Q: What surface of this Bacillota chorismate mutase does the minibinder cover?

Target: MVRAIRGATTVKDNTKEEIFSASSELVNEIMKRNGLTRGDIISIIFSVTSDLDAAFPAAAVRQMGFDRTAMLCTYEMNVPGSLRKCIMVMMHVETGKKNDELKYVYLREAEKLRPDIVQQNKQMEE

Starting binder: NYENETEEEKEERFLELFFKLQKAMKKAAEEYKEKKGLSEKEGEIAMMEFFDTMMKFYRKAKEKNEKDEDAVIKEMEDYFKSQ

A: It covers a largely helical face, running from target T15 through K32 and on to T37 and R38, with Q63 alongside. Two binder helices lie across it, meeting many charged side chains and the nonpolar F20 and M31. The structures and binding effects discussed here are model predictions, and experiments might show otherwise.

Q: What does the replacement E44->L do? In the binder's second helix, E44 rests on target T37, forms a salt bridge with R38 and hydrogen-bonds to its backbone.

A: It is predicted to diminish binding sharply. Leucine keeps only the T37 contact, and a greasy side chain probably suits this polar spot poorly.

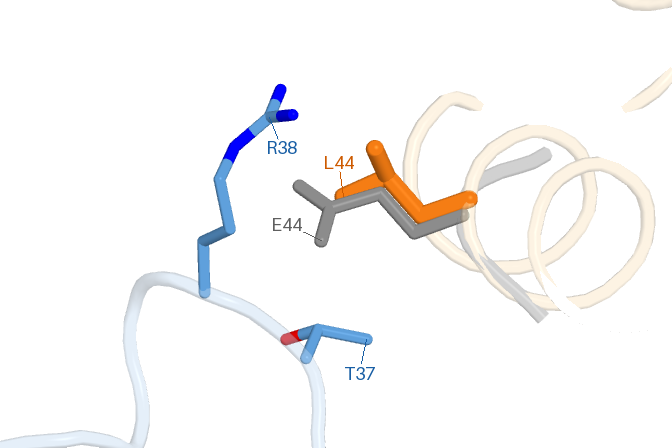
E44->L beside target T37 and R38, with the old side chain gray, the new one orange and target residues blue. The close-ups each come from a single predicted structure, whose polar contacts are dashed; the text counts only contacts that most of the models share.

Q: What about L15->K/F19->W in the first helix? L15 lies against target K16, E17 and F20, while F19 meets target F20 and Q63.

A: Binding is predicted to diminish. Both positions keep their partners, and tryptophan also reaches target A60. A charge next to target F20 and K16 may be unwelcome, or the larger ring may fit less well, but the pair cannot separate these possibilities.

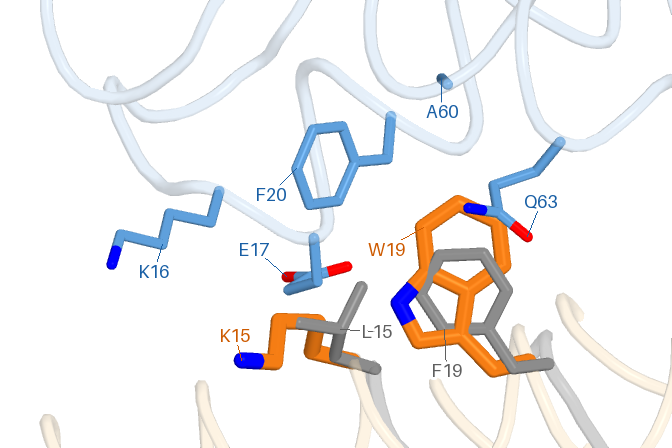
L15->K/F19->W with target K16, E17, F20, A60 and Q63.

Q: And N4->G, at a binder loop residue with no lasting target contact?

A: Predicted binding is essentially unchanged. Glycine makes no contact either, as expected away from the interface. The starting sequence remains the best design so far.

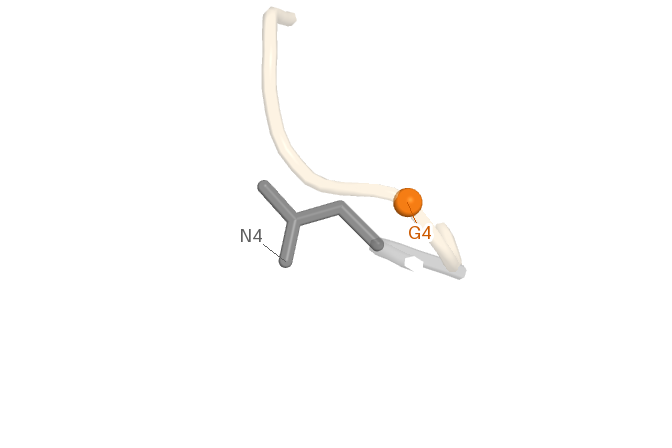
N4->G, with no target residue near enough to draw.

Q: How does F14->W/E44->I fare? Binder F14 leans on target E17, and E44 holds T37 and R38.

A: This candidate is predicted to diminish binding greatly. Tryptophan still meets E17, while isoleucine touches T37 and loses R38. The resemblance to leucine points toward position 44, though the tryptophan could contribute.

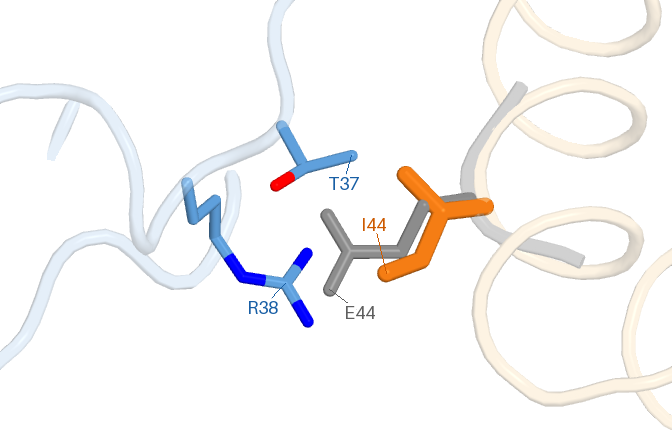
E44->I near target T37 and R38.

Q: Suppose E44->K reverses the charge that pairs with target R38?

A: The prediction is diminished binding. Lysine retains T37 but neither bond to R38, and binder M48 slips off target N28. Placing a positive charge near arginine is a likely cost.

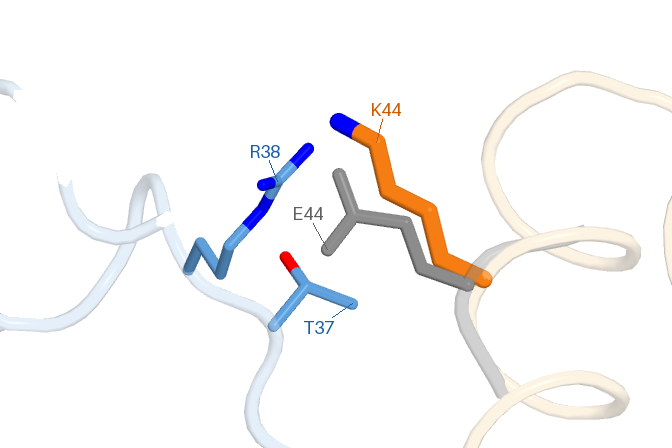
E44->K alongside target T37 and R38.

Q: What happens with K26->Y/M55->T? Binder K26 hydrogen-bonds to the backbone of target Q63, and M55 lies on target E25.

A: Together they are predicted to diminish binding. Tyrosine only grazes target R38, Q63 and M64, and the shorter threonine has no stable partner. Either lost contact could be responsible.

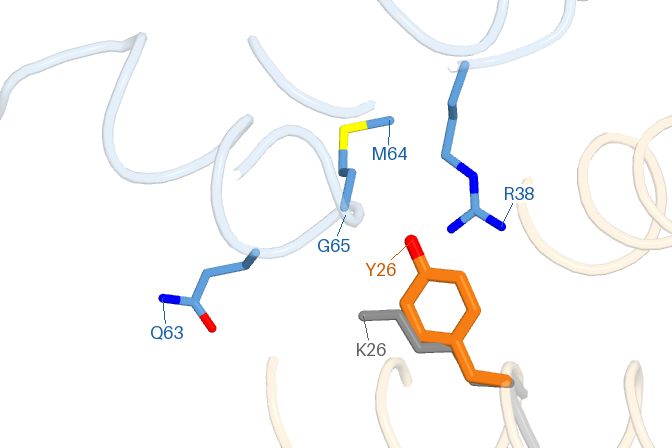
K26->Y with target R38, Q63, M64 and G65.

Q: Consider L15->I/F51->V. Binder L15 touches target K16, E17 and F20, and F51 covers target S24 and N28.

A: A steep drop in binding is predicted. Isoleucine loses F20 and valine loses S24, although binder E11 gains a hydrogen bond to the target K16 backbone and M55 reaches target S21. Both new residues branch close to the backbone, which may reduce their reach and make the helices less stable.

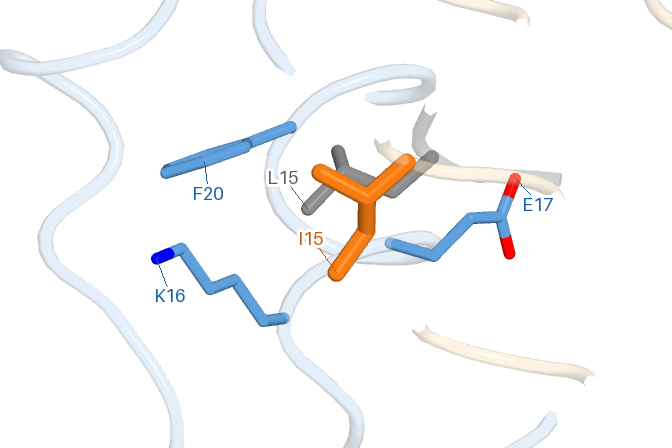
L15->I against target K16, E17 and F20.

Q: What of Q22->A/D52->H? Binder Q22 just brushes target Q63 and M64. D52 forms a salt bridge with target K32 but sits near the like-charged E29.

A: The pair leaves predicted binding about where it was. Alanine makes no lasting contact, while histidine hydrogen-bonds to E29 and rests on K32. Relief from repulsion may offset the lost salt bridge.

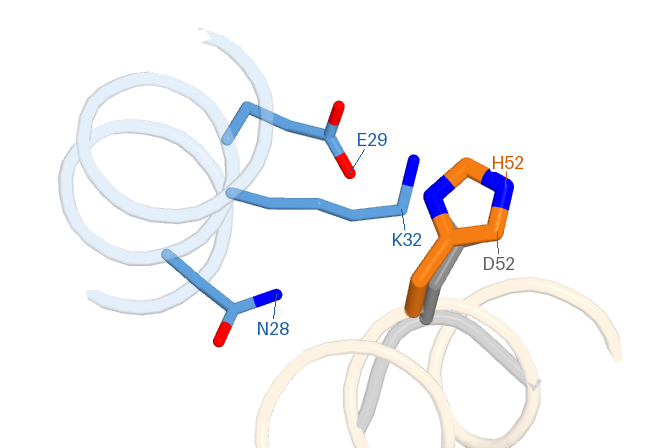
D52->H among target N28, E29 and K32.

Q: And E44->S, putting a small polar residue where glutamate meets target T37 and R38?

A: No appreciable change in binding is predicted. Serine keeps only T37, just as leucine did, so the bonds to R38 appear dispensable. The earlier losses more likely reflect what was put there, a nonpolar or positive side chain. The start is still the best design so far.

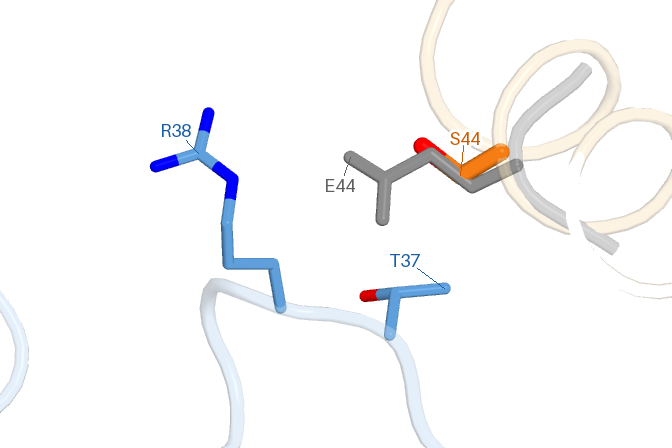
E44->S next to target T37 and R38.

Q: What does M47->R/D52->S do? Binder M47 has no consistent target contact, and D52 sits between the attraction of target K32 and the repulsion of E29.

A: It is predicted to boost binding, and becomes the best design so far. Serine hydrogen-bonds to target N28, E29 and K32, plausibly because a small neutral hydroxyl can suit neighbors of either charge. The new arginine lies near the like-charged target R38, which is no obvious help, but neither replacement can be credited alone.

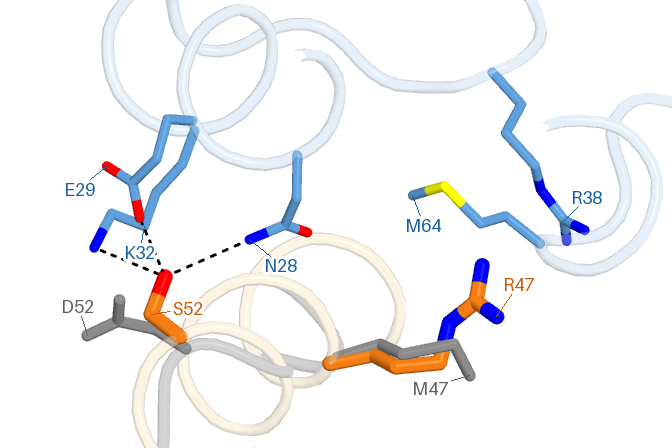
M47->R/D52->S with target N28, E29, K32, R38 and M64.

Q: On that design, how about E11->L/E44->R? Binder E11 touches target T15, and E44 lies against T37 and R38, still with its salt bridge and backbone hydrogen bond.

A: Binding is predicted to diminish severely, and the binder finds no reliable placement, so new contacts cannot be described. Another arginine near binder R47 and target R38 may concentrate too much positive charge, though E11->L could also matter.

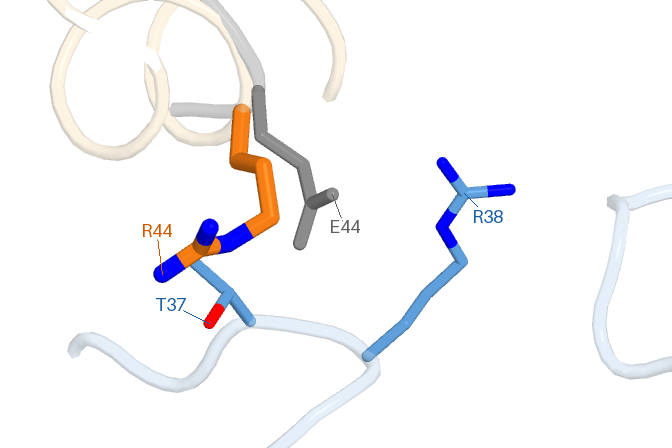
E44->R overlaid on the earlier design's pose, with target T37 and R38.

Q: What about F14->H/Q22->W? Binder F14 rests on target E17, and Q22 hardly reaches Q63 and M64.

A: Predicted binding holds about level. Histidine keeps E17, and tryptophan spreads over target S24, Q63 and M64. Meanwhile binder K26 loses its hydrogen bond to Q63 and F51 leaves M64, so the large ring may simply trade some contacts for others.

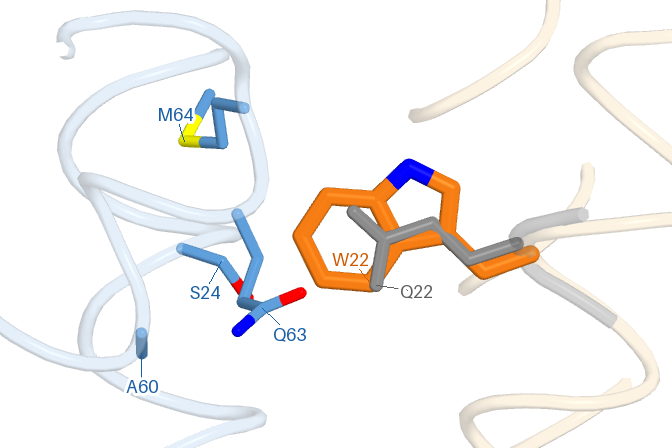
Q22->W near target S24, A60, Q63 and M64.

Q: And F14->N/E49->Y, changing that same E17 contact along with binder E49, which lies on target K32 and forms a salt bridge with it?

A: This candidate has little predicted effect on binding. Asparagine still touches E17, tyrosine lies on K32 without the charge pairing, and binder M48 shifts from target N28 toward T37. Neither the ring at 14 nor the charge at 49 seems essential.

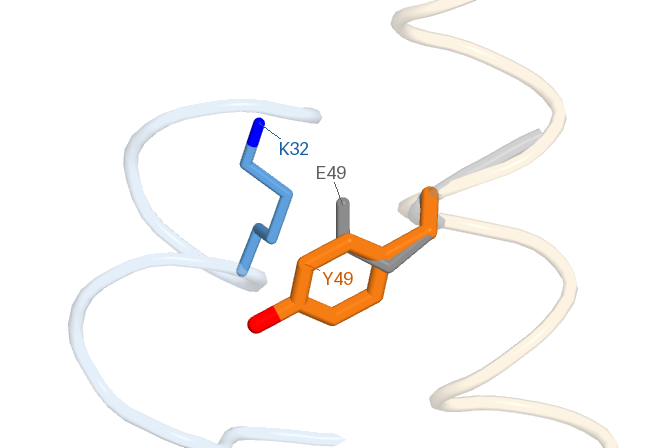
E49->Y beside target K32.

Q: How does F14->M/R47->P turn out? Binder F14 contacts target E17, and R47, in the second helix, sits near target R38.

A: It is predicted to diminish binding drastically, with no dependable arrangement of the complex. Proline lacks the backbone NH that a helix needs and may distort this stretch of the interface. It is the likelier cause, since position 14 has tolerated other changes, but it is not isolated here.

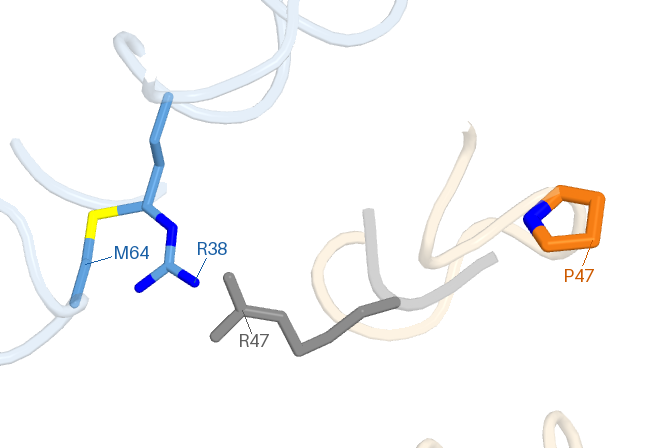
R47->P superimposed on the earlier design's pose, with target R38 and M64.

Q: What does M48->V do? Binder M48 lies against target N28, M31 and K32, and its backbone hydrogen-bonds to N28.

A: This replacement is predicted to boost binding, and joins R47 and S52 in the best design so far. Valine keeps the backbone bond and the contacts with M31 and K32, while binder R47 settles against target R38. However, binder S52 loses its hydrogen bonds to N28 and E29, and E44 its bond to the R38 backbone. A compact nonpolar group may seat better than flexible methionine, though the contacts alone do not explain the gain.

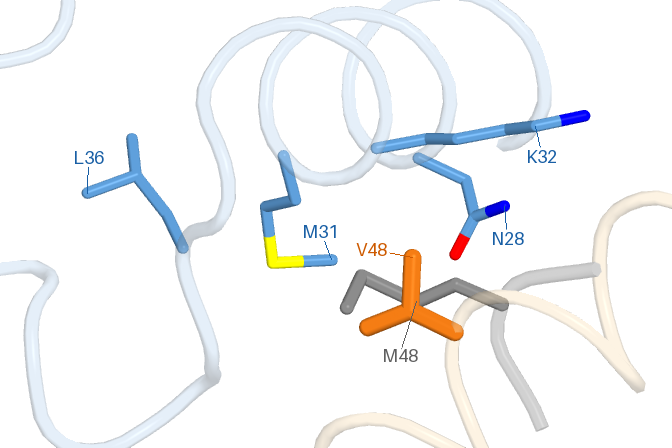
M48->V with target N28, M31, K32 and L36.

Q: What about S52->G, removing the binder serine that now touches and hydrogen-bonds to target K32?

A: Binding is predicted to stay much the same. Glycine merely skims target N28, so the hydroxyl appears unnecessary in this design. Serine stays.

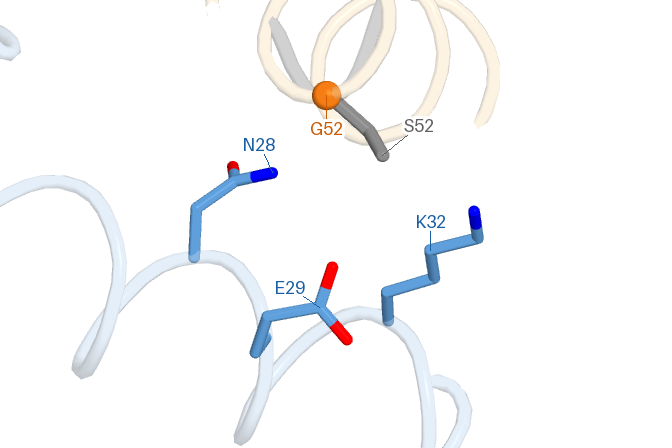
S52->G near target N28, E29 and K32.

Q: And Q22->L/V48->N? Binder Q22 grazes target Q63 and M64, while V48 meets M31 and K32 and bonds to N28 through its backbone.

A: The prediction is that they diminish binding. Leucine rests on Q63. Asparagine keeps N28 and K32 and hydrogen-bonds to the target L36 backbone, but loses M31, and binder F18 comes off target S24. Giving up nonpolar contact with M31 may outweigh the added bond, though leucine may share the blame.

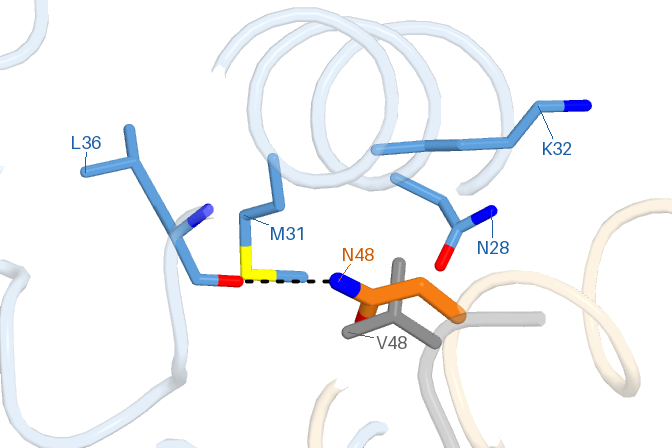
V48->N among target N28, M31, K32 and L36.

Q: What happens with E44->Y/K62->M? Binder E44 touches target T37 and pairs with R38, and K62 forms salt bridges with target E17 and E18.

A: This pair is predicted to diminish binding. Tyrosine lies on T37 and R38 and methionine on E17, but the salt bridges are gone. Binder F14, R47 and S52 also lose contacts with E17, R38 and K32 respectively. Bulk at 44, lost charge at 62, or both could account for it.

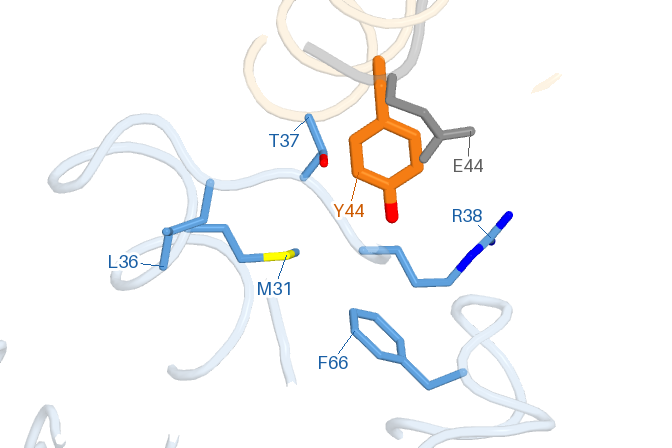
E44->Y with target M31, L36, T37, R38 and F66.

Q: Which design comes out best overall?

A: The one carrying M47->R/M48->V/D52->S, which is predicted to boost binding greatly over the start, with a confidently modelled interface.

Final binder: NYENETEEEKEERFLELFFKLQKAMKKAAEEYKEKKGLSEKEGEIARVEFFSTMMKFYRKAKEKNEKDEDAVIKEMEDYFKSQ

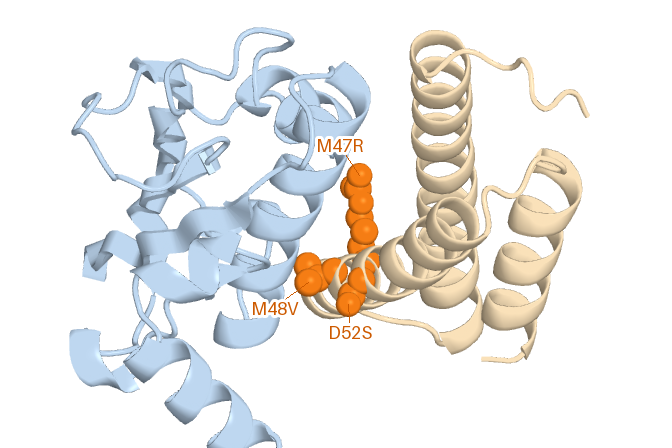
The whole final complex, with the target pale blue, the binder pale orange and the changed side chains as orange spheres.

Q: So what does this target want from a binder?

A: The predictions favor nonpolar contacts bordered by matching charges. Binder L15, F18 and F19 gather around target F20, F51 covers S24 and N28, and a compact valine at 48 meets M31 and K32. Binder R59 and K62 face the acidic E25, E17 and E18, while K26 reaches the Q63 backbone and M55 lies on E25. Apart from 48, support for these positions comes from modelled contacts or paired replacements.

Between target E29 and K32, a small neutral residue at 52 is favored, with serine arriving alongside arginine at 47. Position 44 does best with glutamate or serine, and positions 4, 14, 22 and 49 appear more forgiving. The predictions argue against greasy, bulky or positive residues at 44 and, less certainly, against proline at 47, asparagine at 48, and shortening the reach of 15 and 51.